How does a small antibody domain hold on to a surface that is mostly greasy but dotted with charge? The target is a probable transposase, an IS891/IS1136/IS1341 domain protein from Kyrpidia sp., and the chain used here may be only one domain of it. The site in question lies on helices and the loops beside them. It offers leucines (Leu38, Leu50, Leu58, Leu61) and Met47, with Arg42, Asp54 and Lys57 set among them. A binder has to cover the grease without leaving the charges unanswered.

The binder is a nanobody, which reaches its target mainly through three variable loops, CDR1, CDR2 and CDR3. Both chains are numbered sequentially from their first residue. Every structure and every outcome below comes from computer prediction; nothing has been measured in a laboratory.

Target sequence: MKTIQAFKFRLCPTPEQESLLSRHAGCARFVWNKALGLQKGRLDAGMPLLSYGDLAKLLTLWRASDEYGFLALGPVHPQQWALKFLDRAIWAD

Starting nanobody: EVQLVESGGGLVQAGGSLRLSCVASGINIGNRELAWYRQPPGNERDWVATILLSYSSYADSVKGRFTVSRDNAKNTLYLQMNSLEPEDTATYYCWDRDDRIWGQGTLVTVSS

Predicted starting complex, target first:
Amino acid sequence: MKTIQAFKFRLCPTPEQESLLSRHAGCARFVWNKALGLQKGRLDAGMPLLSYGDLAKLLTLWRASDEYGFLALGPVHPQQWALKFLDRAIWAD
Amino acid sequence: EVQLVESGGGLVQAGGSLRLSCVASGINIGNRELAWYRQPPGNERDWVATILLSYSSYADSVKGRFTVSRDNAKNTLYLQMNSLEPEDTATYYCWDRDDRIWGQGTLVTVSS
């Protein structure tokens, strides 16, 4: 069952699809690193940490900004997942 | 060289208003997290407000009285302070998260 899904992905992607998937993972990794840096900086500066809701609002703003608008070239869901995983990692401690 | 220069501090009576300015040079503030802090006499530096893009947040003690904003064309961060109380007396600093740069501060004194 899990194997069937993984097998299907490995058999289906064309070189263009793999390049696109790689770019989506890169955007999600960028969002993770940006949000992690933001949270660490806020902790070090004596600010309250941001909730997932706050980070999601910032993601929307980043995707609409001139500097980080390249994020809008990829799907938003993997980027939202990165923020959810970060939020859970913070709360697990 | 990155510099932040605060201005607009002064003496004001309780209930009054002031607007602080922080002019940045050497950076473009539009995409940066910028913040205001204050250091009351003889006390630790406390966070006041933060702005990142159009997202802003405030310490509970200043919510509803202070508003942080910026003018990207003037590369300037503002703090509008209304309904000032003597407890707001402090040296106010602007701060840039990315370069960890502080301004030199501007003194606000709120008298009874």

In each round, substitutions are made in the best design so far, the incumbent, and the result is compared with it.

## Round 1: positions 31, 33 and 53

Would aspartate in place of Asn31, threonine in place of Glu33 and methionine in place of Leu53 be considered affinity-maturing changes? No, the prediction is that together they erode affinity, and the starting design remains the incumbent. Positions 31 and 33 are in CDR1 and 53 is in CDR2. Neither the start nor the variant is placed on the target with any confidence, so no contacts can be read, and the result goes unexplained.

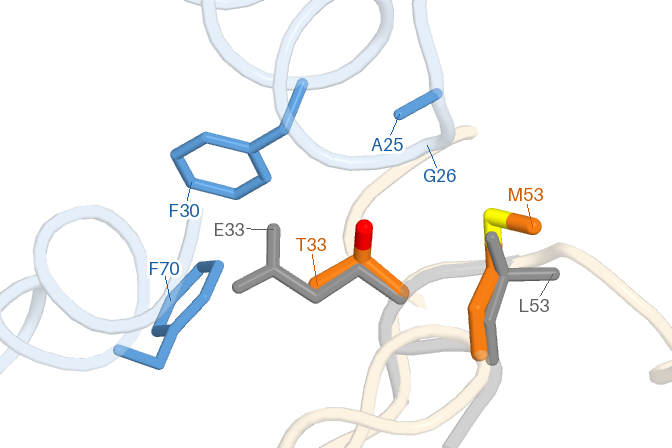
Methionine in place of Leu53 and threonine in place of Glu33, with the old binder laid onto the new pose: old side chains gray, new ones orange, and target residues, including Phe30 and Phe70, blue. In every panel, a dashed line is a polar contact in that particular model; a bond that most other predictions lack is treated as absent in the text.

## Round 2: positions 31 and 53

Suppose tyrosine in place of Asn31 and histidine in place of Leu53 were present. Would this binder become a poorer binder of the target? Yes, a poorer one is predicted, and neither substitution is kept. Again both poses are too uncertain to show what either loop residue does, before or after. The contacts offer no reason.

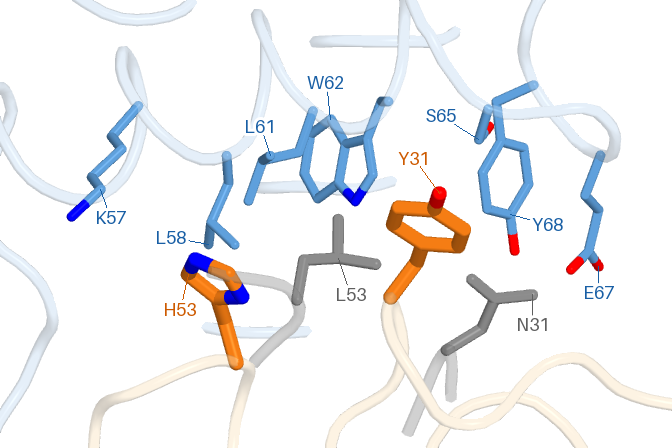
Tyrosine in place of Asn31 and histidine in place of Leu53, near the target's Leu58, Leu61 and Trp62.

## Round 3: positions 55 and 97

How would methionine in place of Tyr55 and asparagine in place of Arg97 change the interaction with the target? Together they are predicted to strengthen it, and both are carried forward. The model now commits to a placement. Met55, in CDR2, lies against the target's Asp54, Leu58 and Leu61, while Asn97, in CDR3, rests on Gly41 and Met47. Methionine is greasy and flexible, which probably suits the two leucines, but nothing here separates its share from that of Asn97.

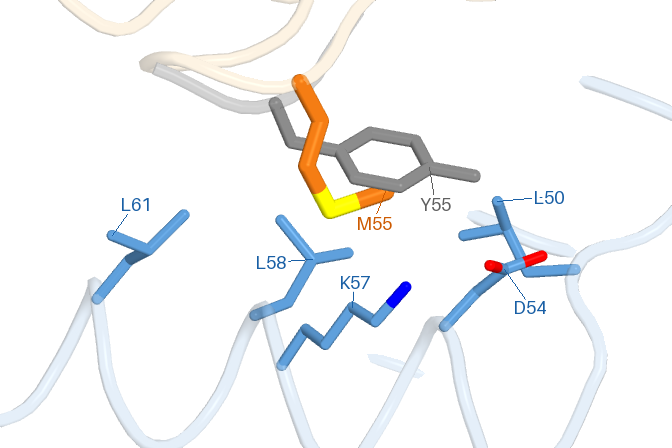
Methionine in place of Tyr55, with the target's Asp54, Leu58 and Leu61 among the residues drawn.

## Round 4: positions 33 and 97

Does the variant with glutamine in place of Glu33 and arginine in place of Asn97 bind the target less or more avidly than the incumbent? Far less avidly, by prediction, so the incumbent stands. In the incumbent, Glu33 forms a salt bridge with the target's Arg42, and Asn97 sits on Gly41 and Met47. The variant has no dependable pose in which to look for replacements. Glutamine is neutral, so it cannot make that salt bridge, which may be part of the loss.

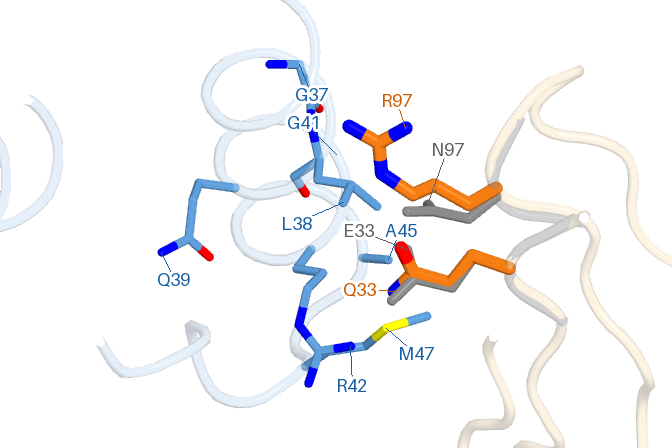
Arginine in place of Asn97 and glutamine in place of Glu33, with the variant laid onto the earlier design's pose near the target's Gly41, Arg42 and Met47.

## Round 5: positions 33 and 97

Would valine in place of both Glu33 and Asn97 be considered an affinity-maturing change? No, the pair is predicted to erode affinity severely, and neither valine is kept. The same two incumbent contacts are at stake: the charge pair between Glu33 and the target's Arg42, and the contact of Asn97 with Gly41 and Met47. The variant's placement is again unreliable. Valine has no charge to offer Arg42, a likely handicap, though the two changes are not separated.

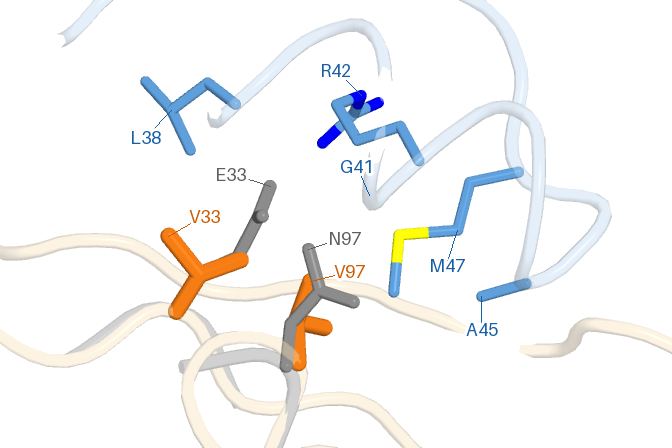
Valine in place of Glu33 and of Asn97, with the variant laid onto the earlier design's pose near the target's Arg42 and Met47.

## Round 6: positions 50, 53 and 100

Suppose isoleucine in place of Thr50, phenylalanine in place of Leu53 and asparagine in place of Arg100 were present. Would this become a poorer binder? Yes, a poorer one is predicted, and the incumbent stays.

The CDR2 changes add contact: Ile50 meets Arg42 as well as the Met47 that Thr50 already touched, and Phe53 covers Leu58, Leu61 and Trp62 where Leu53 reached only Leu61. In CDR3, however, Asn100 loses the salt bridge that Arg100 made with the target's Asp44. Elsewhere Leu52 lets go of Leu38, while Trp95, Asn97 and Asp98 pick up new contacts. The missing charge pair may matter, but the contacts as a whole do not settle the question.

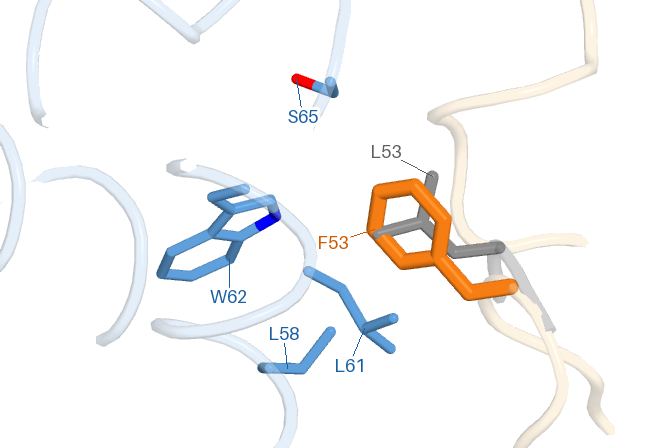
Phenylalanine in place of Leu53, near the target's Leu58, Leu61 and Trp62.

## Round 7: positions 52 and 53

How would valine in place of Leu52 and arginine in place of Leu53 change the interaction with the target? They are predicted to weaken it greatly, and both are dropped. In the incumbent, these neighbouring CDR2 leucines cover grease: Leu52 touches the target's Leu38 and Leu58, and Leu53 touches Leu61. The variant gives no pose worth reading. Valine is smaller than leucine and probably covers less of Leu38 and Leu58, but the arginine could equally be to blame.

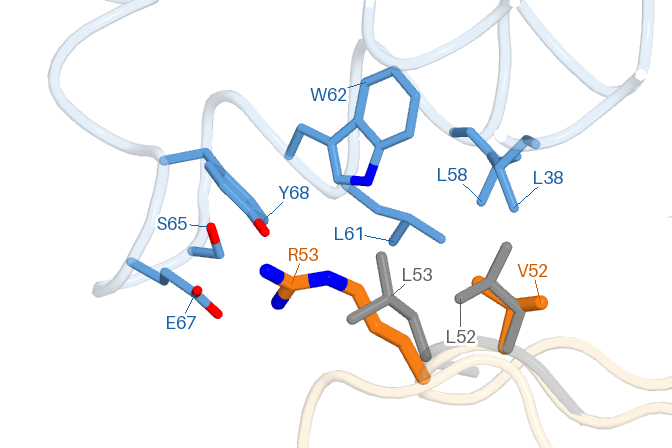
Arginine in place of Leu53 and valine in place of Leu52, with the variant laid onto the earlier design's pose near the target's Leu38, Leu58 and Leu61.

## Round 8: positions 55 and 100

Is the variant with tryptophan in place of Met55 and tyrosine in place of Arg100 the less or the more avid binder, set against the incumbent? Much the less avid, according to the prediction, so Met55 and Arg100 stay. Met55 lies along the target's Asp54, Leu58 and Leu61, and Arg100 pairs with Asp44. No reliable contacts are seen for either newcomer. Tyrosine carries no positive charge for Asp44, which may contribute; the bulk of tryptophan is a separate, untested suspect.

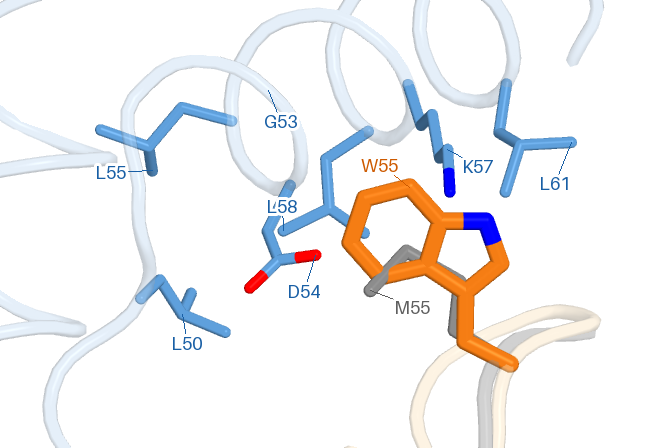
Tryptophan in place of Met55, with the variant laid onto the earlier design's pose near the target's Asp54, Leu58 and Leu61.

## Round 9: position 57

Would histidine in place of Ser57 be considered an affinity-maturing change? Yes, it is predicted to mature affinity, and His57 joins the incumbent. Ser57, near the end of CDR2, makes only a faint contact with the target's Arg42. His57 instead forms a hydrogen bond to Asp54. Histidine is larger than serine and still polar, so it can plausibly engage an acid that serine leaves alone. As the only substitution in the round, it earns the predicted gain by itself.

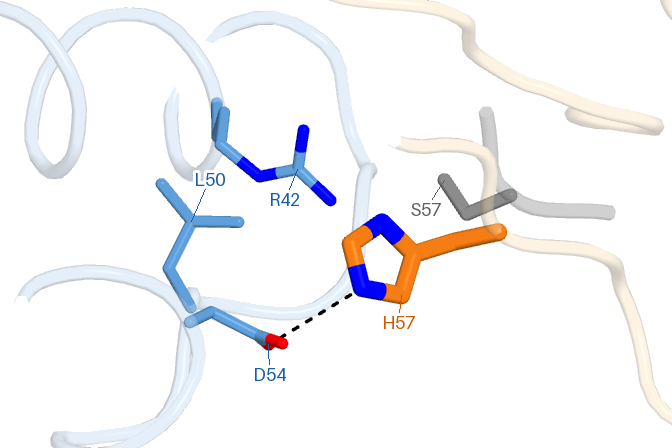
Histidine in place of Ser57, near the target's Arg42, Leu50 and Asp54.

## Round 10: positions 33, 50 and 95

Suppose tyrosine in place of Glu33, valine in place of Thr50 and leucine in place of Trp95 were present. Would the binder become a poorer one? Yes, a far poorer one is predicted, and none of the three is kept. Before the change, Glu33 pairs with the target's Arg42, Thr50 rests on Met47, and Trp95 in CDR3 lightly meets Ala45 and Met47. Afterwards the pose cannot be trusted. Tyrosine lacks the negative charge that answers Arg42, a probable cost, but the three effects remain tangled.

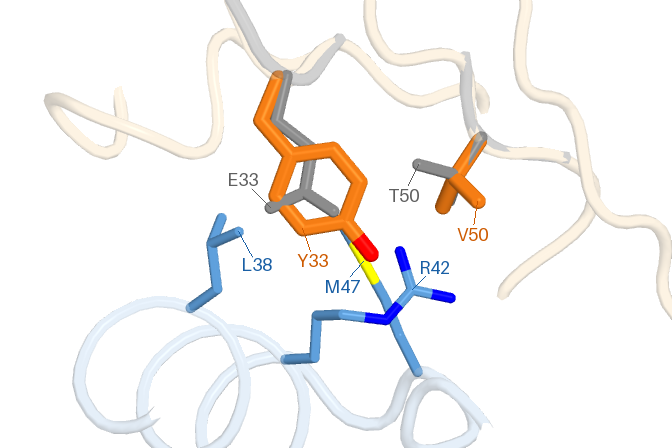
Tyrosine in place of Glu33 and valine in place of Thr50, with the variant laid onto the earlier design's pose near the target's Leu38, Arg42 and Met47.

## Round 11: positions 33, 53 and 97

How would alanine in place of Glu33, arginine in place of Leu53 and arginine in place of Asn97 change the interaction? They are predicted to weaken it greatly, and the incumbent is unchanged. Its Glu33 holds the target's Arg42, its Leu53 covers Leu61, and its Asn97 touches Met47. None of these contacts can be confirmed in the variant. The set removes one negative charge and adds two positive ones, which probably suits Arg42 badly, though no single change can be singled out.

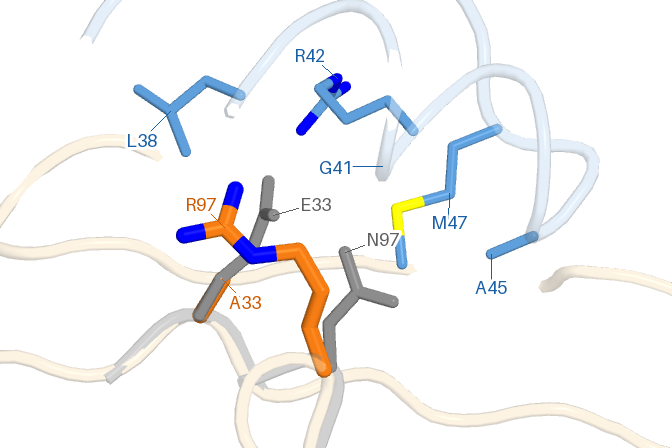
Arginine in place of Asn97 and alanine in place of Glu33, with the variant laid onto the earlier design's pose near the target's Gly41, Arg42 and Met47.

## Round 12: positions 35, 52 and 54

Does the variant with proline in place of Ala35, phenylalanine in place of Leu52 and threonine in place of Ser54 bind less or more avidly than the incumbent? Far less avidly, the model predicts, and all three are discarded. Leu52 is the main contact among them, touching the target's Leu38 and Leu58. Ala35 only brushes Met47, and Ser54 only brushes Lys57 and Leu61. The variant's pose is unreliable. Phenylalanine may be too large for the place leucine fills, but its companions could also be responsible.

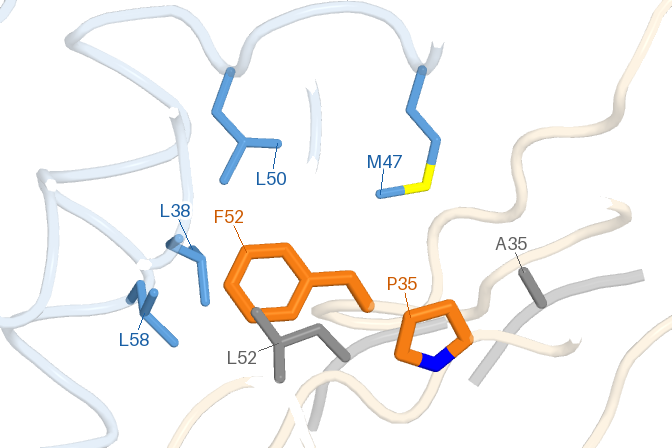
Phenylalanine in place of Leu52 and proline in place of Ala35, near the target's Leu38, Met47 and Leu58.

## Round 13: position 97

Would glycine in place of Asn97 be considered an affinity-maturing change? No, predicted affinity stays about flat, and Asn97 is retained. Glycine has no side chain to replace the contact Asn97 makes with the target's Met47. The neighbouring Trp95, however, now lies against Met47 itself, which may make up for the loss.

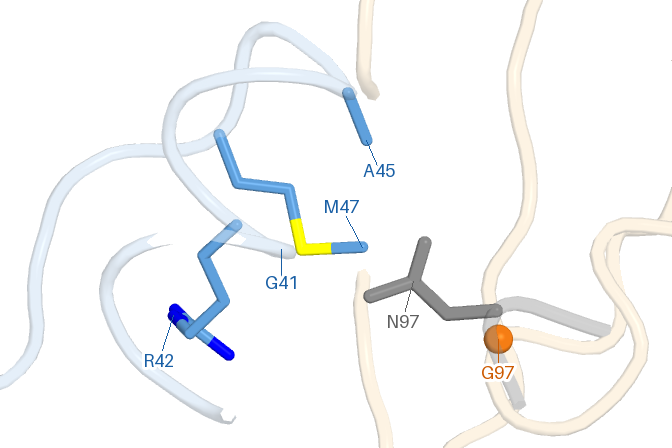
Glycine in place of Asn97, near the target's Gly41, Arg42 and Met47.

## Round 14: positions 53, 54 and 100

Suppose glutamate in place of Leu53, isoleucine in place of Ser54 and lysine in place of Arg100 were present. Would this become a poorer binder? No, a better one is predicted, and all three are carried forward. Glu53 lies along the target's Leu58 and Leu61, where Leu53 met only Leu61. Ile54 has a slight contact with Leu61, and Lys100 a slight one with Gly41. Asn97, itself unchanged, now hydrogen-bonds to the backbone of Gly41. That added bond may help, but credit cannot be divided among the three.

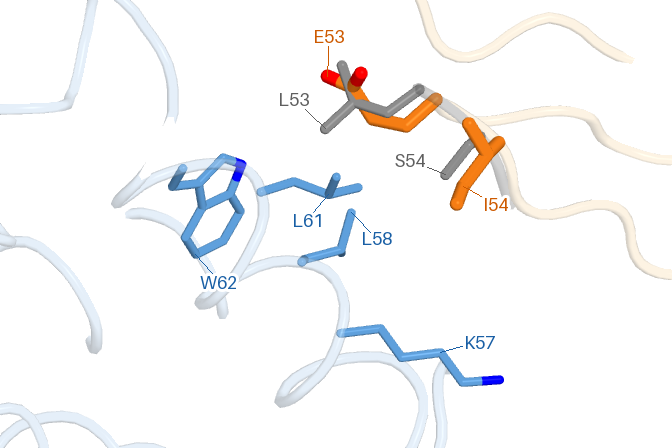
Glutamate in place of Leu53 and isoleucine in place of Ser54, near the target's Lys57, Leu58 and Leu61.

## Round 15: positions 33, 54 and 55

How would glutamine in place of Glu33, methionine in place of Ile54 and arginine in place of Met55 change the interaction with the target? They are predicted to weaken it, and the incumbent holds.

This time the variant can be read. Gln33 hydrogen-bonds to Arg42 and to the backbone of Leu38, yet the salt bridge to Arg42 is gone. Arg55 gains a salt bridge with Asp54 but gives up Met55's contact with Lys57 and Leu58, and Met54 touches nothing lasting. The whole nanobody also moves, and Tyr37 loses its hydrogen bond to the backbone of Ala45. A neutral group may be a weaker answer to Arg42 than a charged one, but the shift clouds any single cause.

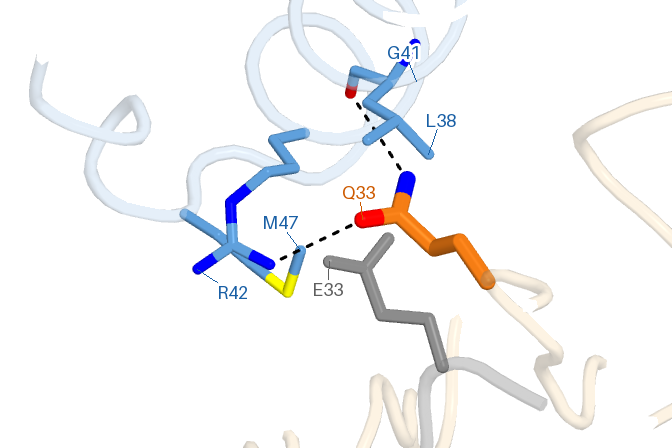
Glutamine in place of Glu33, near the target's Leu38, Arg42 and Met47.

## Round 16: position 97

Does the variant with glutamine in place of Asn97 bind less or more avidly than the incumbent? About equally avidly, by prediction, so Asn97 stays. Gln97 keeps the hydrogen bond to the backbone of the target's Gly41 but no longer rests on Met47. Both side chains end in the same polar amide, which probably explains why the bond survives.

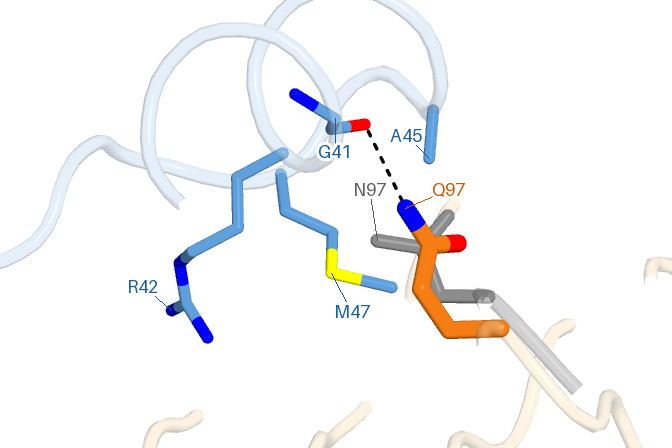
Glutamine in place of Asn97, near the target's Gly41, Arg42 and Met47.

## Round 17: positions 52 and 95

Would valine in place of both Leu52 and Trp95 be considered an affinity-maturing change? No, it is predicted to erode affinity severely, and both original residues remain. Leu52 covers the target's Leu38 and Leu58, while Trp95 lightly meets Ala45 and Met47. The variant has no trustworthy pose. Valine is smaller than either residue, so less greasy surface is probably covered, with the two losses unseparated.

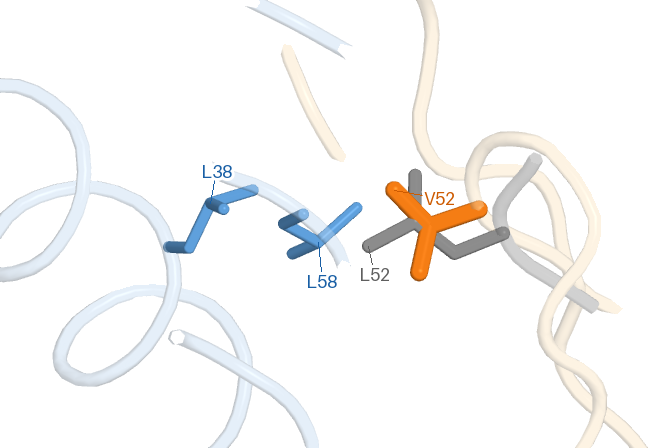
Valine in place of Leu52, near the target's Leu38 and Leu58.

## Round 18: positions 30, 31 and 55

Suppose alanine in place of Gly30, histidine in place of Asn31 and valine in place of Met55 were present. Would the binder become a poorer one? No, a better one is predicted, and all three enter the incumbent. Positions 30 and 31 have no lasting contact with the target before or after. Val55 keeps Asp54 and Leu58 but gives up Lys57, which Ile54 now covers along with Leu61. That fuller use of Ile54 may help; the contacts do not show what the two CDR1 changes add.

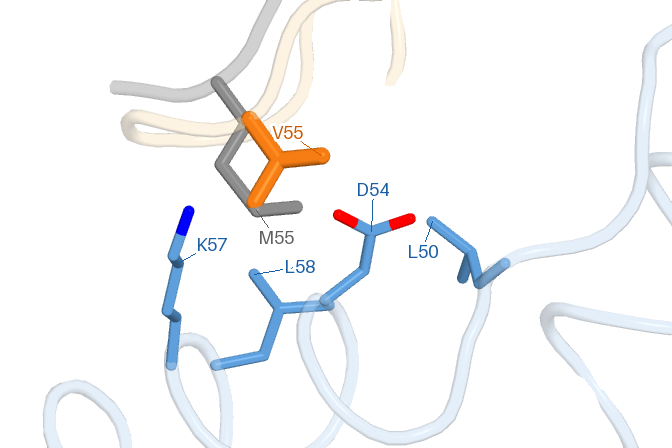
Valine in place of Met55, near the target's Asp54, Lys57 and Leu58.

## What this site asks for

The design from the last round is the overall best, predicted to be far better than the start, with moderate confidence in its interface.

Final nanobody: EVQLVESGGGLVQAGGSLRLSCVASGINIAHRELAWYRQPPGNERDWVATILEIVSHYADSVKGRFTVSRDNAKNTLYLQMNSLEPEDTATYYCWDNDDKIWGQGTLVTVSS

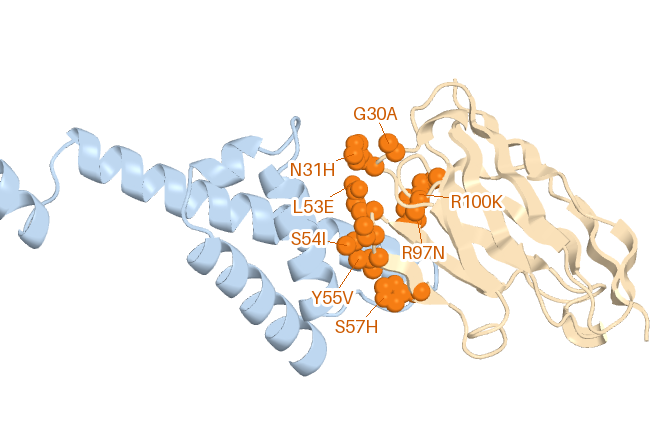
The whole final complex, with the target pale blue, the binder pale orange, and the side chains that differ from the start shown as orange spheres.

The predictions favor an acid at position 33 to pair with the target's Arg42. Threonine, glutamine, valine, tyrosine and alanine all appear there in losing sets, though never alone.

CDR2 carries most of the greasy contact. Leucine at 52 covers Leu38 and Leu58, and both valine and phenylalanine fare badly there, always in company. Position 53 accepts glutamate in a winning set, while arginine appears in two heavy losses. Isoleucine at 54 and methionine or valine at 55 belong to winning sets; tryptophan and arginine at 55 belong to losing ones. Histidine at 57, which bonds to Asp54, is the one gain pinned to a single change.

In CDR3, position 97 is forgiving: asparagine, glycine and glutamine rank about alike, whereas arginine and valine occur only in weaker designs. Tryptophan at 95 looks worth keeping, and a positive charge at 100 looks safer than a neutral side chain, but both lessons rest on combined changes. Tyr37 and Trp47, in the framework, also touch the target around Met47 and were never varied.

The things to avoid, then, are losing the negative charge facing Arg42, trimming or enlarging Leu52, and placing arginine at 53 or 97.